The surface that this antibody Fv covered on a bacterial 3-hydroxydecyl-(acyl carrier protein) dehydratase consisted mostly of β-strands, with a few loop residues alongside. It presented a mixture of charged, polar and hydrophobic side chains.

Target sequence: MFSSDEICQLIPHAGAMCLIDFVEKWDKDSILCTTQTHQKQDNPLLSNGILHTSALIEYGAQAMAVHGALIAKESKEKMQKGYLAALRGIDFYQNAEINSVTSPLVIEATRRLASHGNMIYDFLITSEGENLISGRATVVAIFND

Starting Fv: VH: QVQLQESGPGLVKPSETLSLTCTVSGFSVKDDNWHWVRQAPGKGLEWLGVISTSGKTNYNTPFTSRLTISVDTSKNQFSLKLSSVTAADTAVYYCARQFLRALDHWGQGTLVTVSS VL: EIVLTQSPDFQSVTPKEKVTITCRASQSVDFVLHWYQQKPDQSPKLLIKHVSTLLSGIPSRFSGSGSGTDFTLTINSLEAEDAATYYCQQSFSYPLTFGQGTKLEIK

The two are predicted to dock like this:
Amino acid sequence: MFSSDEICQLIPHAGAMCLIDFVEKWDKDSILCTTQTHQKQDNPLLSNGILHTSALIEYGAQAMAVHGALIAKESKEKMQKGYLAALRGIDFYQNAEINSVTSPLVIEATRRLASHGNMIYDFLITSEGENLISGRATVVAIFND
Amino acid sequence: QVQLQESGPGLVKPSETLSLTCTVSGFSVKDDNWHWVRQAPGKGLEWLGVISTSGKTNYNTPFTSRLTISVDTSKNQFSLKLSSVTAADTAVYYCARQFLRALDHWGQGTLVTVSS
Amino acid sequence: EIVLTQSPDFQSVTPKEKVTITCRASQSVDFVLHWYQQKPDQSPKLLIKHVSTLLSGIPSRFSGSGSGTDFTLTINSLEAEDAATYYCQQSFSYPLTFGQGTKLEIK
């Protein structure tokens, strides 16, 4: 279990743009993160006071980046850069104002492929067991030795 | 290592309450979601319910009025109570741990027979 | 409730042959589908999580594929020890459900 400060050290995001509160569980293939930052008034993804379901794609991307960074750290590498390169098969299960969701978000991602810093993940985000968004994403990460 | 062990009476009379305990070793029961699954003799697997880390439960629809799943953190255990049992509740009962939505560790199972 | 229908219910197979077991969901379960093996008088054992991820210690002859509503478990060169009942299971939405099982016997 990792705290927000530890998570923000792993990925190239800081302050309010570091969206993940905890890494609850992970292994070489998958990660589970939780957060309540969707409820914060200083959330940088708000648009006219609304956090749209599409903003959860960034939540997914950060969980994937954290997963990649954790694997790299076990190999004594550090992530220098990371970005979301592609999205595929995005399904929205609710059209809701996500900032009004009172329970924590649960972000799950499973890595399907890793080659030369290109990683493909499937992801699913829920709150209290209700599905919010799922999809497939390609994350590109550059590591140092 | 995570280990799960079911315990409880193997014989329960009709109309009474079936009560089972799963003892968790090598891990803290408060840290995971915990499931009960049963299997009637010669039949398939039937999901009964889950208790989450927050203490919230979800039960399979046929059992919502009869089933209670609870956690005892002081004993590192979780339990099942199924009230008003009939012969149809005769089954092997398994406890299981959820990891990343899959049931990755299972107890050995305990047969409970409902009979006069 | 999401119903999982496996095919076939039963299959008798010659060793070294390829075996394919299918699981069809009544509605999409996305990638949240798992496969279990249960040998006689034993607890179920998780083989594959999230469609295609093999658990540690599972032989590479096992593989999984599919998405949405149609999923496949494949055993590429069947071994005698693979005689068991195989279950698919979805964790996409409550209640969690299992397929009815596929019993596999070796000739």

All structures and effects described here came from computational prediction of the interface, and none was measured. Residues are numbered sequentially along each chain, without an antibody numbering scheme. Each variant was built on and compared with the best design so far, called the incumbent, and its mutations were carried forward only if it replaced that design.

## Variant 1: heavy-chain K56R and R101K

Heavy-chain Lys56, in CDR-H2, formed a salt bridge with target Glu128, while heavy-chain Arg101, in CDR-H3, lay against target Glu108 and paired with its charge. Swapping lysine and arginine at these sites was predicted to be harmless, and the incumbent stayed. The salt bridges survived, and the new arginine also rested against Glu128. Either basic side chain could apparently reach its acidic partner.

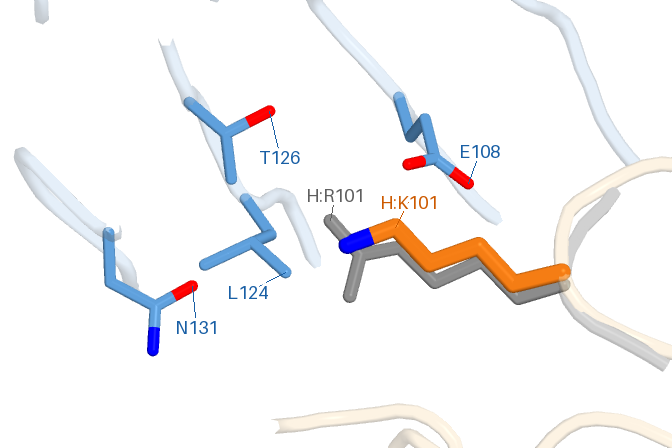
Heavy-chain R101K, with the old side chain in gray, the new one in orange, and target Glu108, Leu124, Thr126 and Asn131 in blue. Dashes in these pictures mark polar contacts in a single prediction; the text goes by what most predictions agree on, which may be fewer bonds.

## Variant 2: heavy-chain R101F

An aromatic ring replaced the arginine that paired with target Glu108. Computed binding went down sharply, and the Fv could no longer be placed reliably on the target. Since lysine had been tolerated, the likely cause was the loss of positive charge: phenylalanine offers bulk but cannot form a salt bridge.

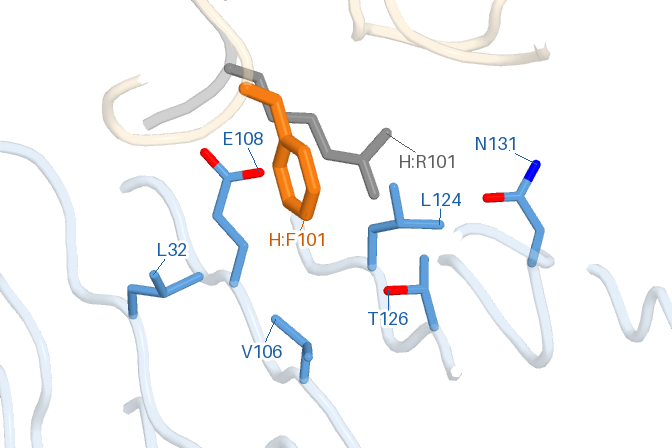
Heavy-chain R101F among target residues including Leu32, Glu108 and Leu124.

## Variant 3: heavy-chain D32G and K56P

Heavy-chain Asp32, in CDR-H1, made a salt bridge to target Lys25, as heavy-chain Lys56 did to target Glu128. The variant was strongly disfavored by the calculation, and its binding geometry was uncertain. Both mutations removed a charge, and glycine can loosen a loop while proline constrains it. Either mutation could have been responsible.

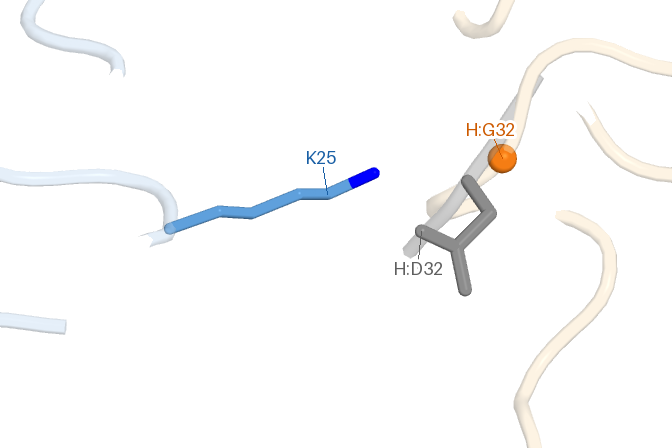
Heavy-chain D32G beside target Lys25.

## Variant 4: light-chain F92H

Light-chain Phe92, in CDR-L3, nestled against target Tyr93, Leu124 and Asn131. With histidine there, the Fv was expected to be a weaker binder. The new ring hydrogen-bonded to Asn131 but gave up the packing. A polar bond was probably poor compensation for leaving tyrosine and leucine surfaces less well covered.

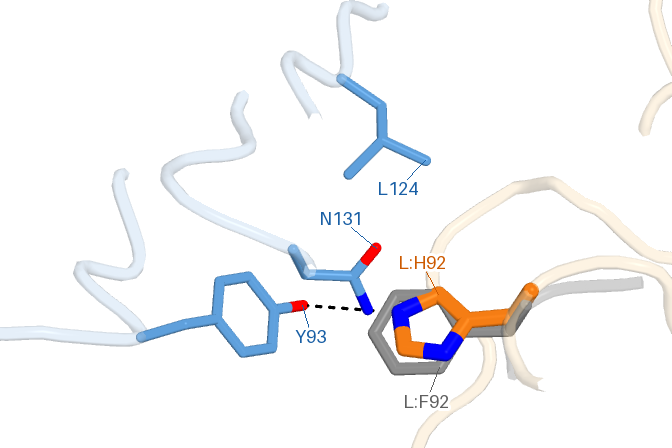
Light-chain F92H with target Tyr93, Leu124 and Asn131.

## Variant 5: heavy-chain L103F

Heavy-chain Leu103, in CDR-H3, had no consistent contact with the target. Computed binding went up with phenylalanine, and this variant became the incumbent. The ring made no lasting target contact either, so the contacts did not explain the gain. It may have supported the loop from within the Fv.

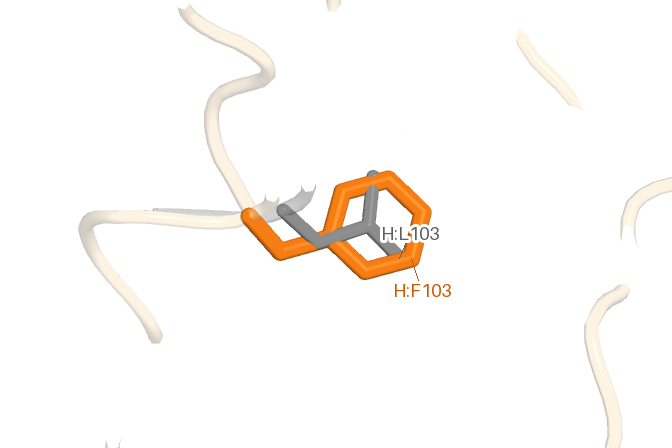
Heavy-chain L103F, with no target residue near enough to be drawn.

## Variant 6: heavy-chain L100M

In the incumbent, heavy-chain Leu100 of CDR-H3 sat against target Trp26, Ser30 and Leu32. Methionine left computed binding essentially unchanged and was not adopted. It kept those neighbors and also reached target Lys25 and Ile31. The site seemed to accept another hydrophobic side chain of similar size, although a wider reach brought no benefit.

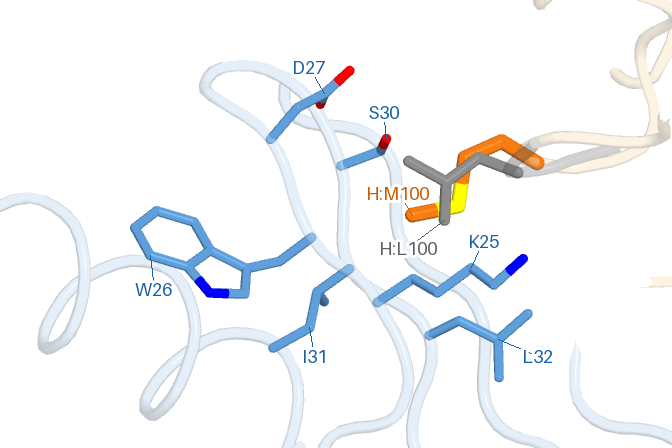
Heavy-chain L100M with target Lys25, Trp26, Asp27, Ser30, Ile31 and Leu32.

## Variant 7: heavy-chain F99N and R101D, light-chain D30T

Heavy-chain Phe99, in CDR-H3, leaned on target Lys25, and heavy-chain Arg101 paired with target Glu108. Light-chain Asp30, in CDR-L1, hydrogen-bonded to target Tyr93 and Ser134 near the similarly charged target Asp91. The variant was expected to be a far weaker binder, and no dependable arrangement of the complex emerged. An aspartate facing Glu108 plausibly turned attraction into repulsion, though the other mutations may have contributed.

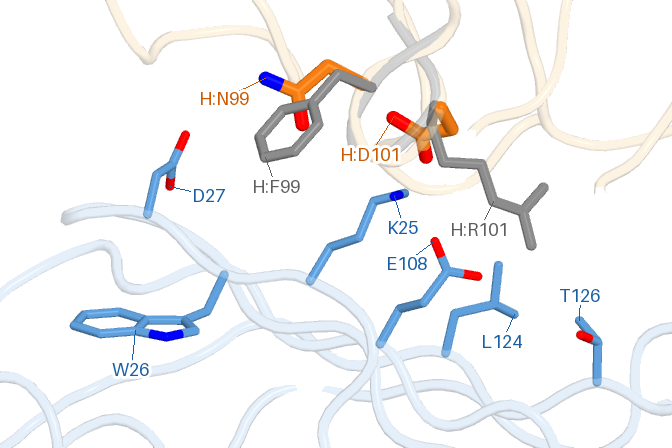
Heavy-chain R101D and F99N, laid onto the earlier design's pose, near target residues including Lys25, Asp27 and Glu108.

## Variant 8: light-chain D30N

This mutation kept the shape of the aspartate that bonded to target Tyr93 and Ser134 but removed its charge. It was predicted to be harmless, and the incumbent was retained. Asparagine held on to Ser134 only. Relief from repulsion by target Asp91 may have offset the lost bond, or neither may have mattered much.

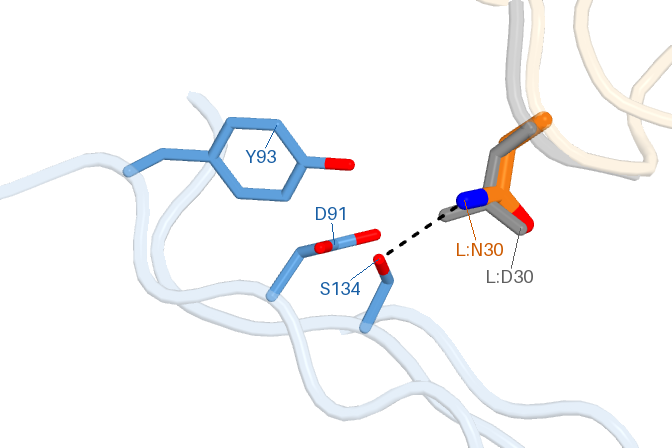
Light-chain D30N with target Asp91, Tyr93 and Ser134.

## Variant 9: heavy-chain D31Y and light-chain S52Y

Heavy-chain Asp31, in CDR-H1, had a backbone hydrogen bond with target Lys25, and light-chain Ser52, in CDR-L2, hydrogen-bonded to target Arg112. Tyrosines at both sites were predicted to be very harmful. The backbone bond persisted, while light-chain Tyr52 lay against Arg112 without the hydrogen bond. That site may suit a small polar residue, but added bulk or lost negative charge near Lys25 could also have been costly.

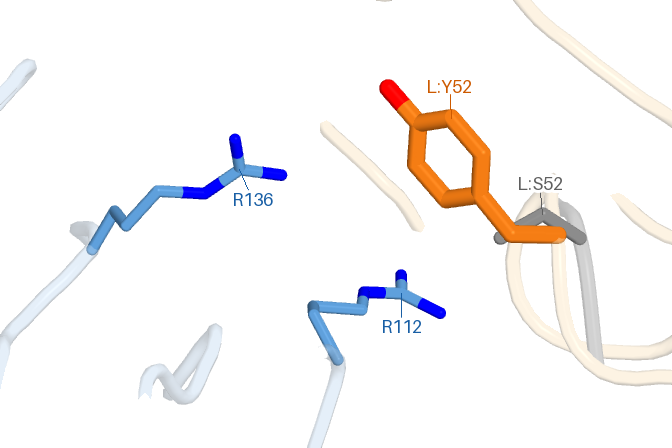
Light-chain S52Y with target Arg112 and Arg136.

## Variant 10: heavy-chain L100H

Histidine took the place of the leucine that touched target Trp26, Ser30 and Leu32. Computed binding went down steeply. The ring met target Lys25, Ser30 and Ile31, leaving Trp26 and Leu32. Elsewhere, light-chain Lys49 gained a hydrogen bond to target Ser30, and light-chain Phe92 a backbone bond to target Asn131. Given the tolerance for methionine, a rigid polar ring probably fitted this partly hydrophobic patch poorly.

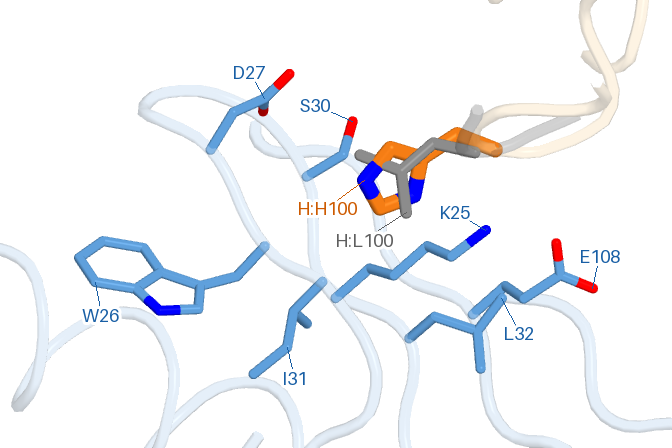
Heavy-chain L100H among target residues including Lys25, Trp26, Ser30, Ile31 and Leu32.

## Variant 11: light-chain D30S and V51A

Light-chain Asp30 bonded to target Tyr93 and Ser134 close to target Asp91, while light-chain Val51, in CDR-L2, only grazed target Arg112. The smaller pair was favored by the calculation and passed into the new incumbent. Serine just brushed Tyr93 and Ser134, alanine remained marginal to Arg112, and light-chain His50 gained a hydrogen bond to target Ser30. Removing the charge alone had not helped in variant 8, so reduced bulk at either site may have let the loops settle better.

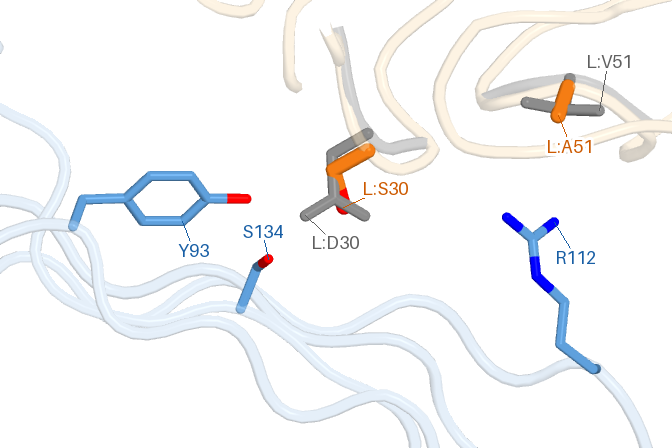
Light-chain D30S and V51A with target Tyr93, Arg112 and Ser134.

## Variant 12: heavy-chain F99L

Heavy-chain Phe99 now lay across target Lys25 and Asp27. Leucine in its place was predicted to be harmful. It kept contact with Lys25 but no longer with Asp27. Hydrophobicity alone seemed insufficient, perhaps because a broad, flat ring covered the lysine's hydrocarbon stem better than a branched chain did.

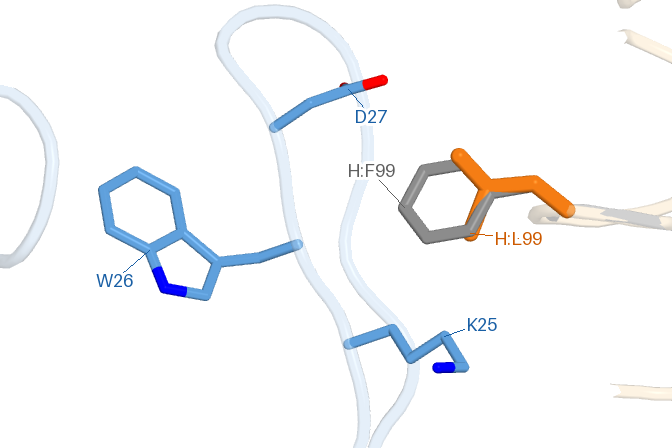
Heavy-chain F99L with target Lys25, Trp26 and Asp27.

## Variant 13: heavy-chain D31T and L100D

Heavy-chain Asp31 had its backbone bond with target Lys25, and heavy-chain Leu100 touched target Lys25, Trp26 and Ser30. The calculation strongly disfavored this pair of mutations. Threonine scarcely reached Lys25, and the new aspartate hydrogen-bonded to target Ser30 but sat near the negative charge of target Glu108. Heavy-chain Phe99 lost its packing and light-chain His50 its bond to target Ser30, although light-chain Ser30 gained one to target Ser134. An acid in a hydrophobic site beside Glu108 was a likely problem, but its effect was not isolated.

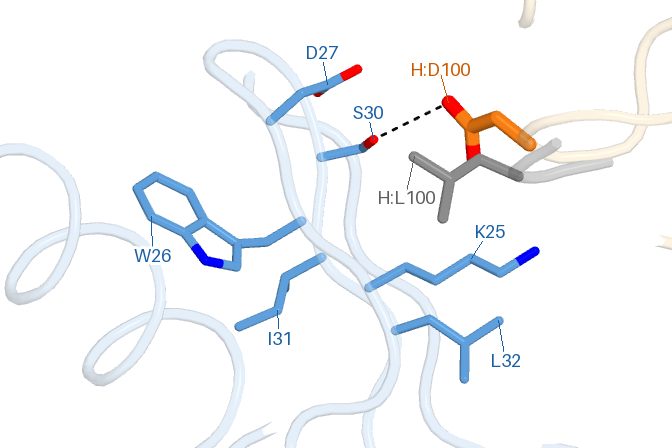
Heavy-chain L100D among target residues including Lys25, Trp26, Ser30 and Leu32.

## Variant 14: heavy-chain G55R, light-chain F31W and S93N

Heavy-chain Gly55, in CDR-H2, had no stable target contact. Light-chain Phe31, in CDR-L1, covered target Asp122, Phe123 and Leu124, and light-chain Ser93, in CDR-L3, lightly touched target Asn131. The variant was expected to be a stronger binder and became the incumbent.

Tryptophan kept the old ring's contacts, extended to target Thr110 and hydrogen-bonded to the Phe123 backbone. The new asparagine bonded to target Asn131, while the arginine found no steady partner. Heavy-chain Phe99 lost contact with target Asp27, and target Ser30 lost its packing with heavy-chain Leu100 and its bond with light-chain His50. Tryptophan's larger ring and NH donor plausibly suited the strand, but no single mutation could be credited.

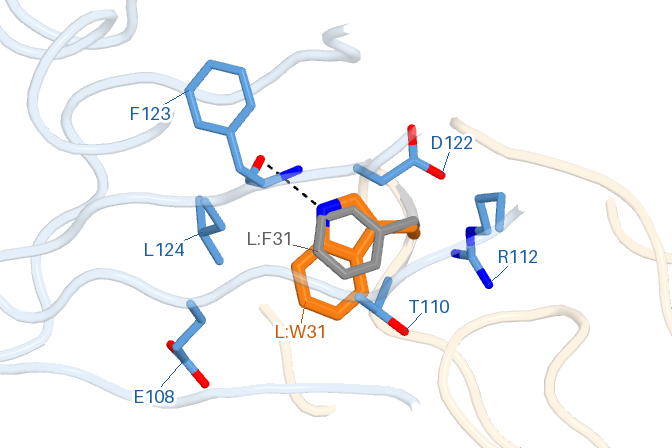
Light-chain F31W among target residues including Thr110, Asp122, Phe123 and Leu124.

## Variant 15: heavy-chain F99T and L100P

Heavy-chain Phe99 and Leu100 both rested on target Lys25, and the leucine also touched target Trp26. Computed binding went down greatly when they were replaced. Threonine hydrogen-bonded to Lys25, proline contacted target Leu32 instead of the leucine's partners, and light-chain Trp31 lost touch with target Thr110. Reduced hydrophobic cover, a loop distorted by proline, or both could have accounted for this.

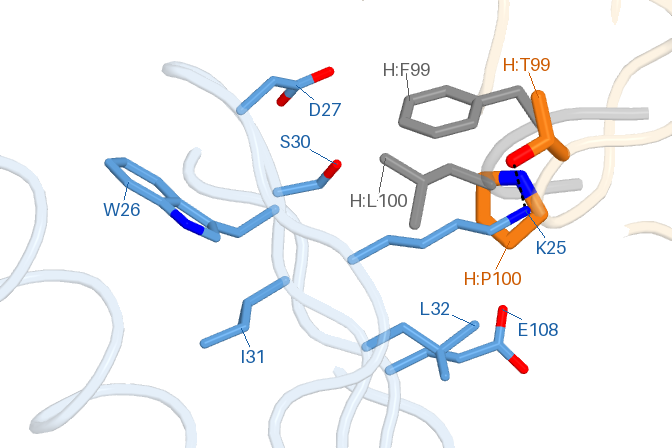
Heavy-chain L100P and F99T near target residues including Lys25, Trp26 and Leu32.

## Variant 16: heavy-chain K56T, F99Y and R101H

Heavy-chain Lys56 and Arg101 formed salt bridges with target Glu128 and Glu108 respectively, and heavy-chain Phe99 lay on target Lys25. The combination was predicted to be very harmful. Threonine had no regular target contact, while histidine touched and hydrogen-bonded to Glu108 without a salt bridge. Tyrosine preserved the Lys25 contact, though heavy-chain Leu100 lost target Trp26. Histidine is mostly uncharged at neutral pH, and the missing charge pairs were the likeliest explanation, although the mutations were not separated.

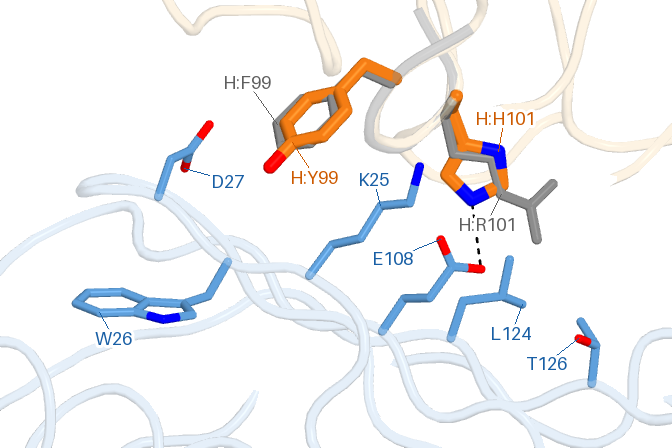
Heavy-chain R101H and F99Y near target residues including Lys25, Trp26 and Glu108.

## Variant 17: heavy-chain F99D

Aspartate replaced the ring that rested on target Lys25. The variant was disfavored by the calculation. A salt bridge to Lys25 formed, but heavy-chain Asp31 lost its backbone bond to that lysine, heavy-chain Leu100 traded target Trp26 for Leu32, and light-chain Trp31 lost target Thr110. The new charge pair apparently did not repay these losses, perhaps because heavy-chain Asp32 already supplied a countercharge.

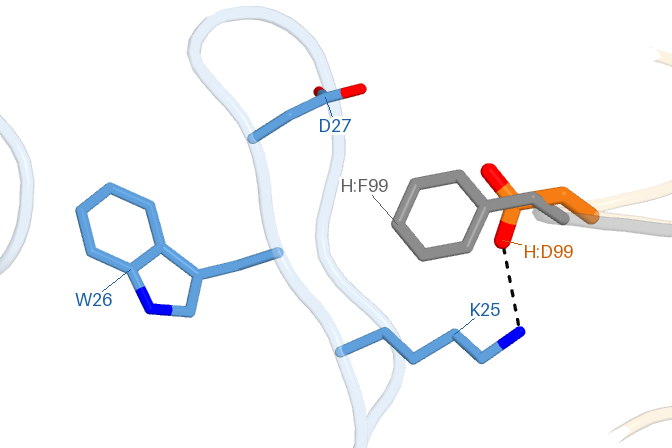
Heavy-chain F99D with target Lys25, Trp26 and Asp27.

## The final design and what the predictions favored

Variant 14 was the best design overall and was expected to be a far stronger binder than the starting Fv, with a confidently predicted interface. It carried heavy-chain G55R and L103F together with light-chain D30S, F31W, V51A and S93N.

Final Fv: VH: QVQLQESGPGLVKPSETLSLTCTVSGFSVKDDNWHWVRQAPGKGLEWLGVISTSRKTNYNTPFTSRLTISVDTSKNQFSLKLSSVTAADTAVYYCARQFLRAFDHWGQGTLVTVSS VL: EIVLTQSPDFQSVTPKEKVTITCRASQSVSWVLHWYQQKPDQSPKLLIKHASTLLSGIPSRFSGSGSGTDFTLTINSLEAEDAATYYCQQSFNYPLTFGQGTKLEIK

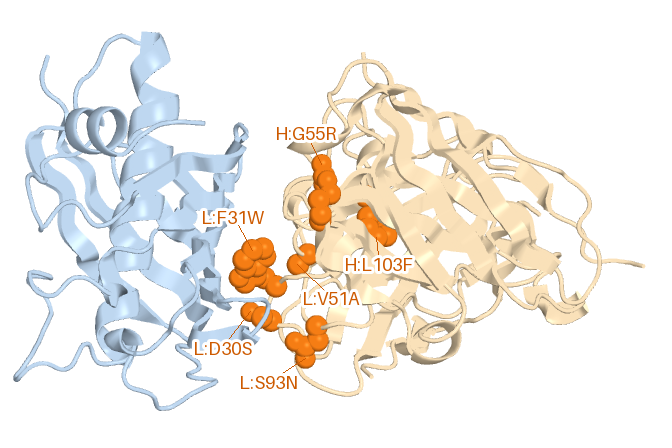
The whole final complex, with the target in pale blue, the binder in pale orange, and side chains that differ from the start as orange spheres.

In the heavy chain, the predictions favored a CDR-H3 with phenylalanine at 99 against target Lys25, leucine or methionine at 100 beside target Trp26, and arginine or lysine at 101 facing target Glu108. They also preferred phenylalanine at 103, despite its lack of steady target contact. An acid at heavy-chain 32 and a base at 56 paired with target Lys25 and Glu128, though those charges were only ever removed alongside other mutations.

In the light chain, they favored phenylalanine at 92 over target Tyr93 and Leu124. Tryptophan at 31 along target Asp122 to Leu124, asparagine at 93 near target Asn131, and small residues at 30 and 51 were each favored as part of a combination. Light-chain Ser52 kept its hydrogen bond to target Arg112, while light-chain Lys49, His50 and Thr53 made contacts whose value went untested.

The predictions argued against polar or charged replacements at heavy-chain 99 and 100, histidine at light-chain 92, and loss of the positive charge facing target Glu108. Less directly, they also cautioned against proline in the contact loops and bulk at light-chain 52. On this surface, a new hydrogen bond or salt bridge repeatedly failed to make up in computed binding for the hydrophobic side chain it replaced.